The target is a putative periplasmic membrane protein from bacteria, and the sequence shown may be only one domain of it. Its sequence is: MRIPDELQAAIAAEPKARAMFEKLSAQNRFAPAFRTHTMKTEAGRKKKIETLVAMLKRGETIYPQRKK

The binder is an 87-residue minibinder, a small helical protein, and it starts as: SPDEKEDAVLDKIDDEAADLFHDFYNKIEKVRDDEEAMEAIKDKYINEYKNVLKDYAPKLSDETIKDAFELFEDALDDLIEAAIEDN

A model of the two together, with the target as the first chain:
Amino acid sequence: MRIPDELQAAIAAEPKARAMFEKLSAQNRFAPAFRTHTMKTEAGRKKKIETLVAMLKRGETIYPQRKK
Amino acid sequence: SPDEKEDAVLDKIDDEAADLFHDFYNKIEKVRDDEEAMEAIKDKYINEYKNVLKDYAPKLSDETIKDAFELFEDALDDLIEAAIEDN
């Protein structure tokens, strides 16, 4: 499953989110792509992307992982 | 629109299925040198996802359900591939 171009661009546009994304476990790296792909509408995907980017900027993850 | 209503349902399914993804990853991580075992675990978790979707099926089109299963299986395949690549 490829990371949607829109999600990848949104992460790359936010230095804090990009830095956090690079620290993610495999599970936490793939989960944003899956959750974005499941939305049927463009509006739903955009809202999901905004939520996921905000989580990354705060240093939060969907699943527990070891922090360093 | 009908698609917007389905998005709300799918968002709830994502939250309810989160434990399935986490449990799956923990199990395959323990057997990442055994692809046959990982595939058997994948088949089990696809079946568990079916149970999650069962409660929401009246609110979703057949096409949406089919797409959801395909995406879930693809996500599990990605996790298996990542486990193999990590050693």

Structures and outcomes alike are computed, not measured: a model's rating of the predicted interface, rather than a laboratory assay, settles each comparison, so whether any of these designs really binds is unknown.

The site on the target is mostly helical, running from Ala26 to Thr38 with Gly44 and Lys48 nearby, and loops add Met1, Ser25, Met39 to Thr41, Tyr63 and Pro64. It mixes two characters. Phe30, Phe34, Met1 and Tyr63 offer greasy and aromatic surface, while Arg35, Lys40 and Lys48 bring positive charge.

The binder meets this surface mainly with its first and third helices. On helix 1, Asp7 hydrogen-bonds to the target's Thr41 and to the backbone of Lys40 and Thr41, Asp11 forms a salt bridge with Lys48, Asp15 forms one with Arg35, and Phe21 rests on Phe34 and Tyr63. On helix 3, Leu71, Phe72, Ala75 and Leu79 cover the target's phenylalanines, and Asp78 hydrogen-bonds to the backbone of Met1. This starting design is the first baseline.

The first mutant carries two substitutions, Asp14Asn on helix 1 and Asp67Glu on helix 3. Asp14 sits against the target's Arg35 and hydrogen-bonds to Thr38; Asp67 only grazes Lys40. Predicted binding is stronger, and both substitutions enter the baseline. Asn14 keeps the hydrogen bond to Thr38 but gives up its packing on Arg35, and Glu67 still only grazes Lys40. These contacts don't explain the gain, nor do they show which substitution matters.

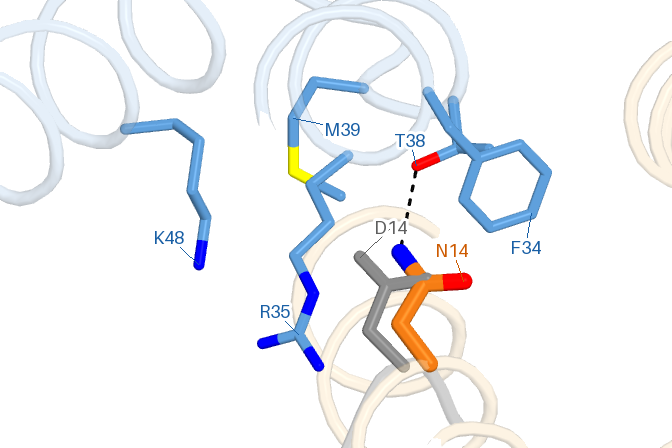
Close-up of Asp14Asn, with the old side chain in gray, the new one in orange and the target's Phe34, Arg35, Thr38, Met39 and Lys48 in blue. Only one of the repeated predictions is pictured each time, with dashes for its possible hydrogen bonds; the discussion ignores those that don't recur across predictions.

The next mutant combines Asp11Arg and Asn14Arg, neighbors on helix 1. Asp11 packs on the target's Met39 and pairs with Lys48, while Asn14 holds Thr38. Predicted binding is far weaker, so the baseline stays. The model can't place either arginine reliably. A likely reason is charge: two positive side chains now face a patch that already contains Arg35 and Lys48.

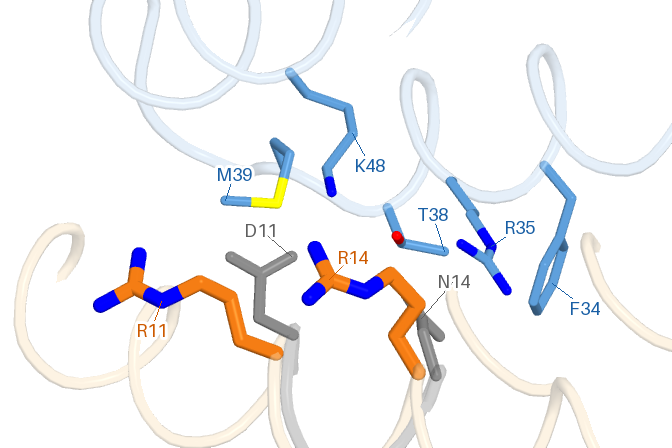
Close-up of Asp11Arg and Asn14Arg near the target's Phe34, Arg35, Thr38, Met39 and Lys48.

Asp7Ile and Asp78Trp come together in the following mutant. Asp7 is the residue with the hydrogen bonds around Lys40 and Thr41; Asp78, on helix 3, hydrogen-bonds to the backbone of Met1 and also touches Phe30. The result is much weaker predicted binding, and the baseline is kept. Neither new side chain has a dependable position. Isoleucine's side chain can't hydrogen-bond and has no charge to offer Lys40, which probably contributes, though the bulky Trp78 may matter as much.

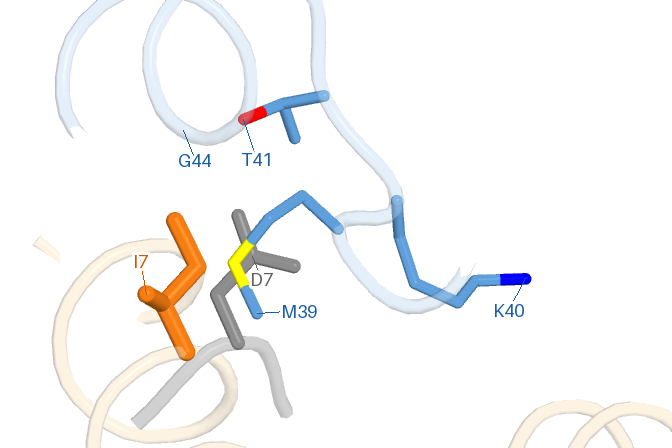
Close-up of Asp7Ile near the target's Met39, Lys40, Thr41 and Gly44.

Glu67Lys and Phe72Tyr both lie on helix 3. In the baseline, Glu67 brushes Lys40 and Phe72 lightly touches Phe34. Predicted binding is essentially unchanged, and neither substitution is carried forward. Tyr72 packs more fully on Phe34, as another aromatic ring plausibly can, while Lys67 makes no lasting contact with the target. Elsewhere, the binder's Asp3 gains a salt bridge with Lys40 and Phe21 loses its packing on Phe34, so gains and losses may roughly cancel.

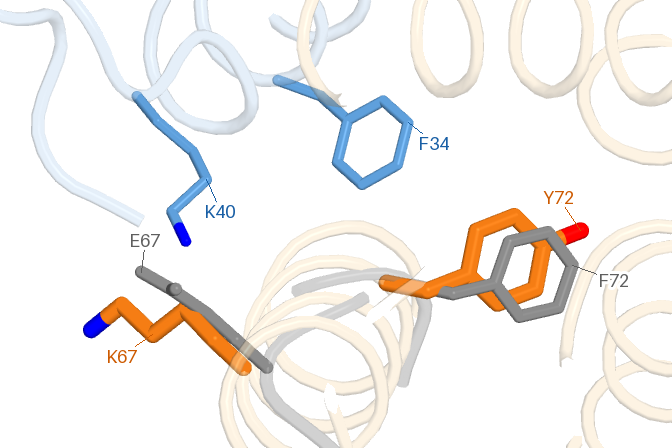
Close-up of Glu67Lys and Phe72Tyr near the target's Phe34 and Lys40.

Now Leu10Asn is paired with Ala18Gln, both on helix 1. Leu10 lies against the target's Lys40, and Ala18 against Tyr63. This mutant is predicted to bind more weakly, so the baseline stands. On paper the new residues look busy: Asn10 hydrogen-bonds to the backbone of Thr38, and Gln18 hydrogen-bonds to Arg35 while packing on Ile62 and Tyr63. Replacing greasy Leu10 with a polar residue may cost more than these contacts return, but the pair can't be separated.

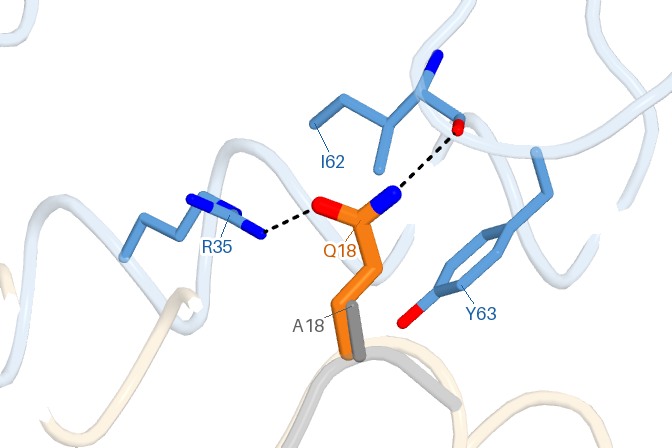
Close-up of Ala18Gln near the target's Arg35, Ile62 and Tyr63.

A smaller polar residue takes the same position in the mutant with Ala18Ser and Asp23Glu. Ala18 still packs on Tyr63 in the baseline, and Asp23 has no steady contact with the target. Predicted binding hardly moves, and the baseline remains as it is. Ser18 hydrogen-bonds to Arg35 and Tyr63 through its side chain, and its backbone also bonds to Tyr63. Meanwhile the binder's Asp15 loses its salt bridge with Arg35, which may offset the gain. Glu23 is as idle as Asp23.

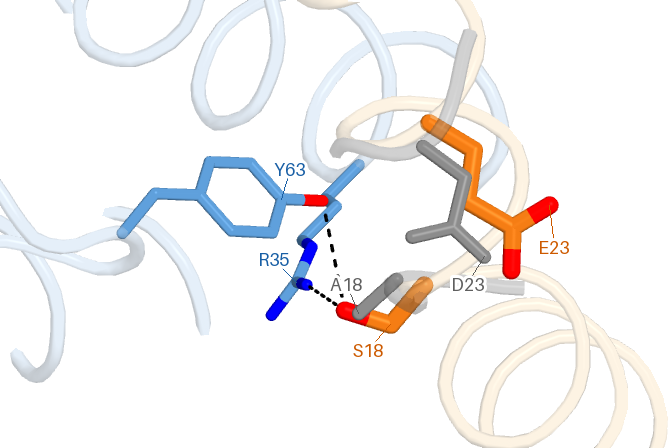
Close-up of Ala18Ser and Asp23Glu near the target's Arg35 and Tyr63.

Asp11Asn and Asn14Lys return to the charged stretch of helix 1. Asp11 supplies the salt bridge to the target's Lys48, and Asn14 the hydrogen bond to Thr38. For this mutant, predicted binding is far weaker, and the baseline doesn't change. Asn11 still packs on Met39, but without a charge it can't pair with Lys48. Lys14 reaches both Arg35 and Thr38 and hydrogen-bonds there, yet it sets a positive charge beside Arg35, a likely penalty.

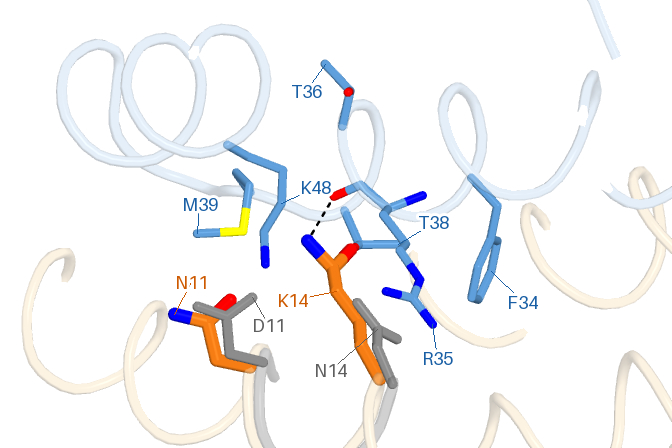
Close-up of Asp11Asn and Asn14Lys near the target's Phe34, Arg35, Thr36, Thr38, Met39 and Lys48.

On helix 3, Phe72Tyr reappears, this time with Leu79Glu. Phe72 touches Phe34 lightly, and Leu79 packs on the target's Gln27 and Phe30. Weaker predicted binding follows, and both substitutions are dropped. Tyr72 again packs on Phe34, but Glu79 does little more than skim Ala26. A charged side chain is a poor replacement for leucine beside Phe30, which probably accounts for some of the loss; Phe72Tyr came without a loss in its earlier pairing.

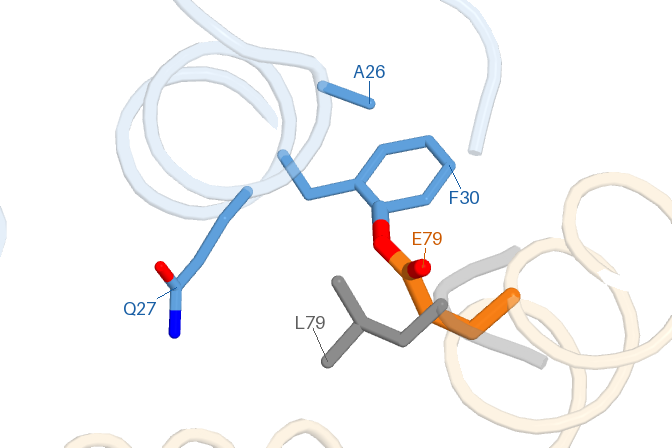
Close-up of Leu79Glu near the target's Ala26, Gln27 and Phe30.

The next mutant has Asp74Gln and Asp78Ser, one helical turn apart on helix 3. Asp74 makes slight contact with the target's Met1, while Asp78 hydrogen-bonds to the backbone of Met1 and packs on Met1 and Phe30. Predicted binding is stronger, so Gln74 and Ser78 join Asn14 and Glu67 in the baseline. Gln74 packs on Met1, and Ser78 retains both the hydrogen bond and the contact with Phe30. Two neutral side chains may suit this partly greasy corner better than two charged ones, though their shares can't be told apart.

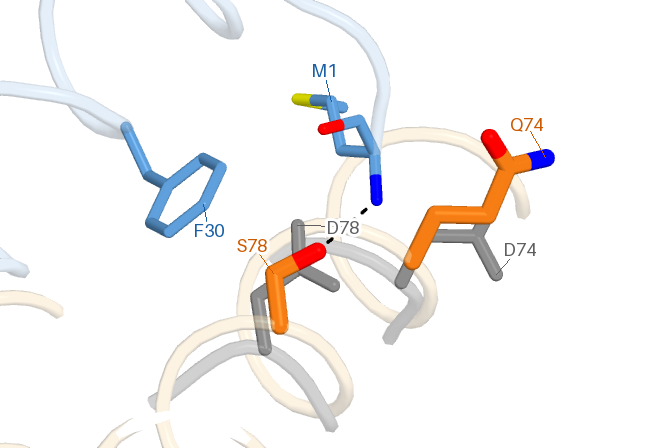
Close-up of Asp74Gln and Asp78Ser near the target's Met1 and Phe30.

Against this new baseline stands a mutant with Glu67Leu and Leu79Asp. Glu67 now forms a salt bridge with the target's Lys40, and Leu79 packs on Ala26, Gln27 and Phe30. Predicted binding falls far below the baseline, which is retained. Leu67 finds no steady partner, and Asp79 makes only faint contact with Gln27 and Phe30. Each swap seems to put the wrong character in place: a greasy residue where charge had paired, and a charge where leucine had packed.

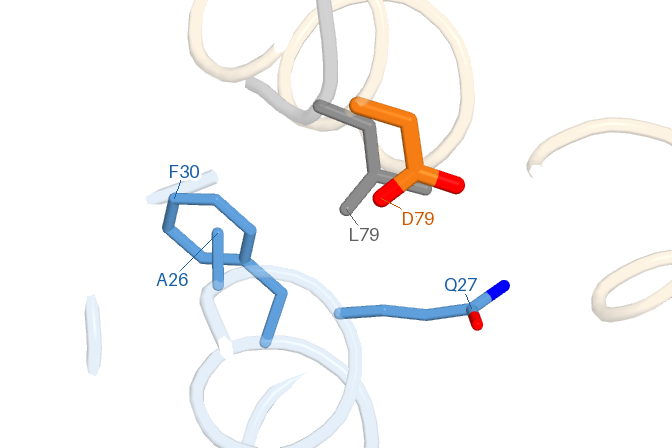
Close-up of Leu79Asp near the target's Ala26, Gln27 and Phe30.

At the start of helix 1, Asp3Glu and Glu4Gln are made together. Asp3 packs on the target's Lys40, and Glu4 just reaches Thr41. Predicted binding stays level, and the baseline keeps its original residues. Glu3 lightly touches Lys40 and Thr41, and Gln4 contacts Thr41 much as before. The first substitution preserves the negative charge and the second alters a marginal contact, so a small effect is plausible.

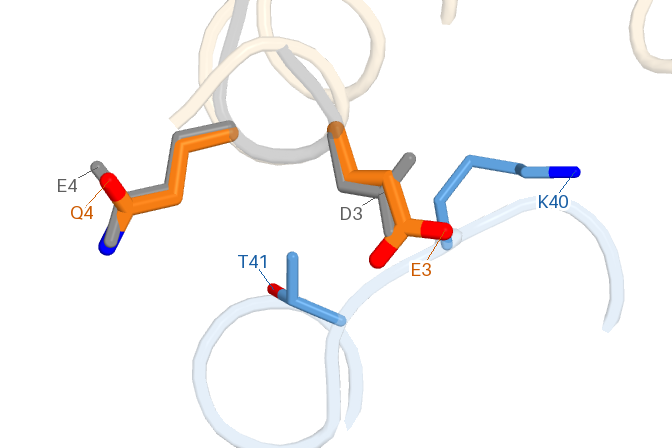
Close-up of Asp3Glu and Glu4Gln near the target's Lys40 and Thr41.

Leu10Phe and Phe21His change two larger residues of helix 1. Leu10 packs on the target's Lys40. Phe21 has become a central contact, touching Gln27, Phe30, Ala31 and Tyr63. The mutant's predicted binding is far weaker, leaving the baseline in place. Phe10 moves to Thr38, and His21 touches Phe34 and Tyr63 but no longer Phe30 or Ala31. Histidine is more polar than phenylalanine, a likely handicap on this greasy surface, although Leu10Phe may share the blame.

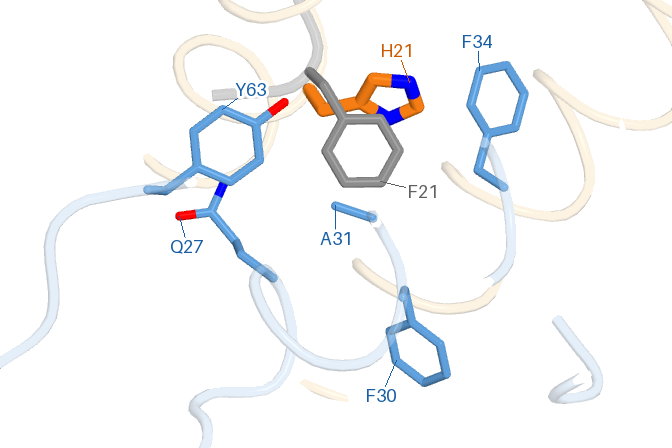
Close-up of Phe21His near the target's Gln27, Phe30, Ala31, Phe34 and Tyr63.

Back on helix 3, Ala75Val is combined with Ser78Glu. Ala75 packs on the target's Met1 and Phe34; Ser78 hydrogen-bonds to the backbone of Met1 and leans on Phe30. Predicted binding is weaker, and neither substitution is kept. Val75 touches the same two residues, and Glu78 even preserves the hydrogen bond while adding contact with Met1. The local contacts therefore don't explain the drop. Farther away, however, the binder's Phe21 leaves Gln27, Phe30 and Tyr63 for Phe34.

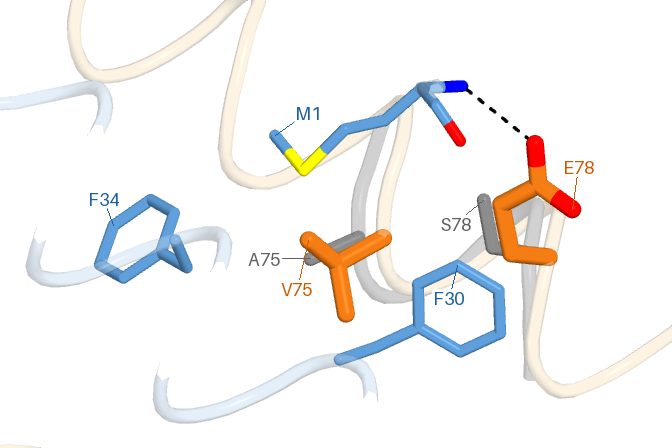
Close-up of Ala75Val and Ser78Glu near the target's Met1, Phe30 and Phe34.

Glu6Tyr and Asn14Ser make up another helix 1 mutant. Glu6 forms a salt bridge with the target's Lys40, and Asn14 hydrogen-bonds to Thr38. The model now predicts far weaker binding, and the baseline holds. Tyr6 still packs on Lys40 but has no negative charge to pair with it. Ser14 merely skims Phe34, Arg35 and Thr38, perhaps because it is shorter than asparagine. Either loss could contribute.

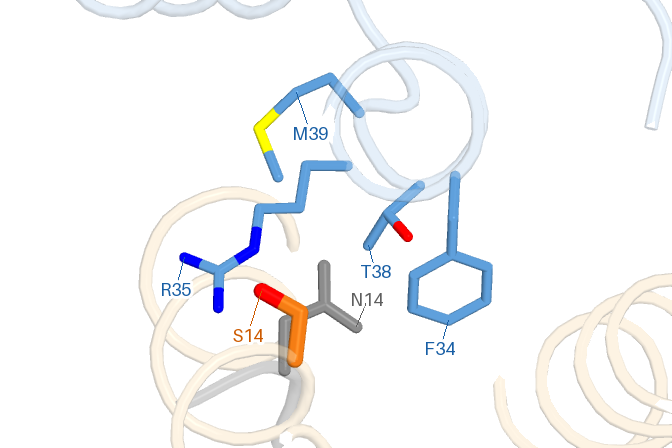
Close-up of Asn14Ser near the target's Phe34, Arg35, Thr38 and Met39.

Tyr25Lys and Ala82Val sit near the far ends of helices 1 and 3. Tyr25 packs on the target's Gln27, while Ala82 has slight contact with Ala26. Together they give weaker predicted binding, so the baseline is unaltered. Lys25 still packs on Gln27, and Val82 gains contact with Ala26 and Phe30. That extra greasy contact doesn't make up the difference. Lysine lacks tyrosine's aromatic ring, one possible reason for the loss.

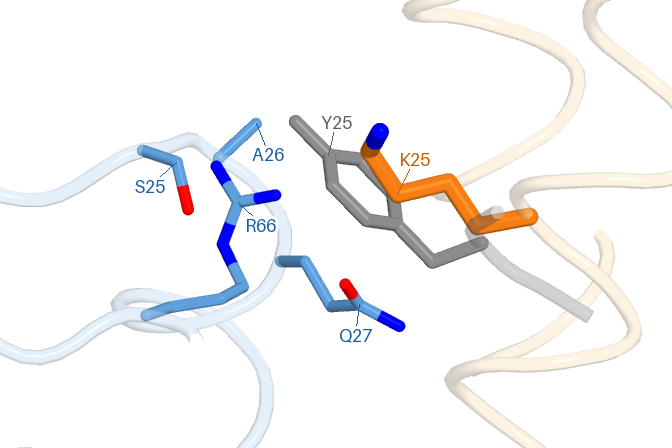
Close-up of Tyr25Lys near the target's Ser25, Ala26, Gln27 and Arg66.

Phe21 changes again in the mutant with Phe21Leu and Ala68Ile. Phe21 spans the target's Gln27, Phe30, Ala31 and Tyr63, whereas Ala68, on helix 3, scarcely meets Phe34. Predicted binding is far weaker, and the baseline is retained. Leu21 contacts only Phe34, and Ile68 has no steady contact at all. Leucine is greasy but smaller and not aromatic, so it probably can't cover what phenylalanine did.

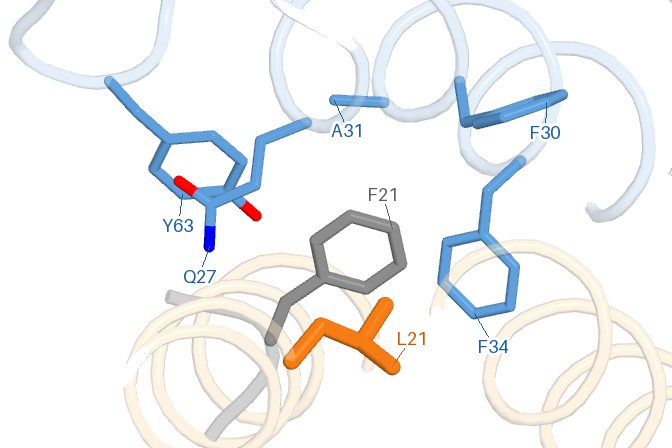
Close-up of Phe21Leu near the target's Gln27, Phe30, Ala31, Phe34 and Tyr63.

Asn14Asp restores the starting residue at position 14, and Glu16Lys accompanies it. Asn14 hydrogen-bonds to the target's Thr38; Glu16 has no steady contact. This combination is predicted to bind more weakly, and the baseline keeps Asn14. Surprisingly, Asp14 forms salt bridges with both Arg35 and Lys48, contacts that would normally look helpful. They don't explain the result, and Lys16 touches nothing on the target steadily.

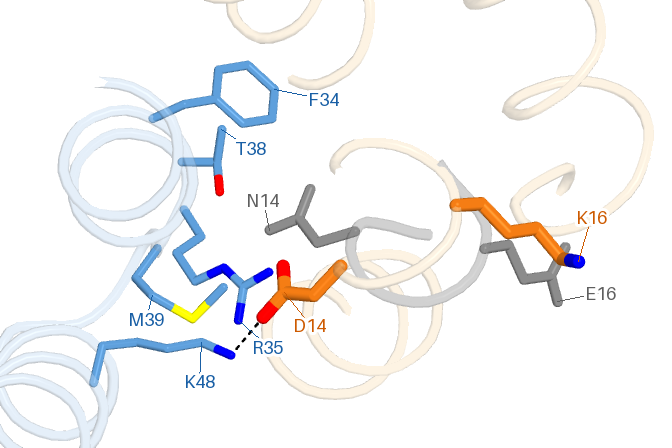
Close-up of Asn14Asp and Glu16Lys near the target's Phe34, Arg35, Thr38, Met39 and Lys48.

Ala18Ser returns, now with Ala68Ser. In the baseline, Ala18 bonds to the target's Tyr63 through its backbone, and Ala68 only just touches Phe34. Predicted binding is stronger, and both serines are carried forward. Ser18 keeps the backbone bond and adds side-chain hydrogen bonds to Arg35 and Tyr63, a plausible source of the gain. Still, Ala18Ser brought no clear change in its earlier pairing, and Ser68 touches Phe34 as faintly as Ala68, so the credit remains open.

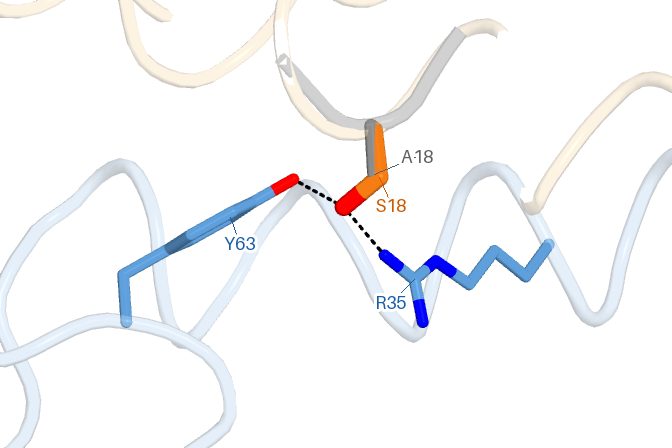
Close-up of Ala18Ser near the target's Arg35 and Tyr63.

That mutant is the best design overall. It carries Asp14Asn, Ala18Ser, Asp67Glu, Ala68Ser, Asp74Gln and Asp78Ser, and its predicted binding is far stronger than that of the starting design. Its sequence is: SPDEKEDAVLDKINDEASDLFHDFYNKIEKVRDDEEAMEAIKDKYINEYKNVLKDYAPKLSDETIKESFELFEQALDSLIEAAIEDN

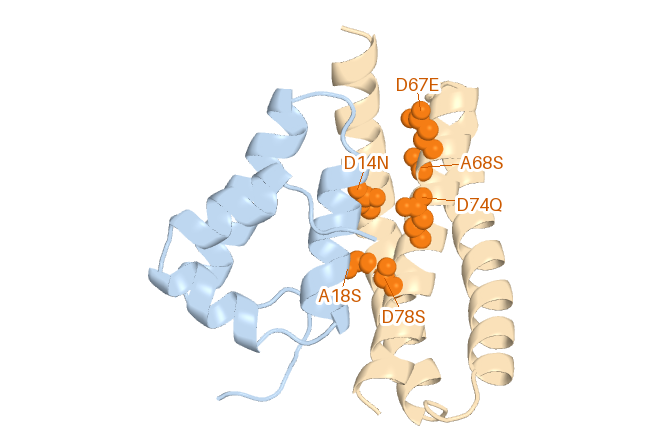
The whole final complex, with the target in pale blue, the binder in pale orange and the side chains that differ from the start as orange spheres.

What does this target want from a binder? The predictions favor a large aromatic side chain at position 21, where phenylalanine covers Phe30 and its neighbors; histidine and leucine both came with large losses. They also favor leucine at position 79, since both acidic replacements accompanied weaker binding. Position 72 seems to accept either phenylalanine or tyrosine against Phe34.

Around the target's positive residues, the predictions favor acids at positions 7 and 11, facing Lys40 and Lys48. An acid at position 6 also looks useful, while position 3 tolerates either acid. Position 67 is less certain: glutamate belongs to the best design, yet lysine there, paired with Phe72Tyr, changed little. Position 14 favors neutral asparagine, which reaches Thr38; aspartate, serine, lysine and arginine all appeared in weaker designs.

Small side chains suit the edges: serine at 18 and 78, and alanine at 75. Glutamine at 74 fits beside Met1. The patterns to avoid are added positive charge near Arg35 and Lys48, charge against Phe30 at position 79, and polar replacements for Leu10. Because every mutant changed two residues at once, these are leanings rather than rules, and extra contacts alone did not reliably bring stronger predicted binding.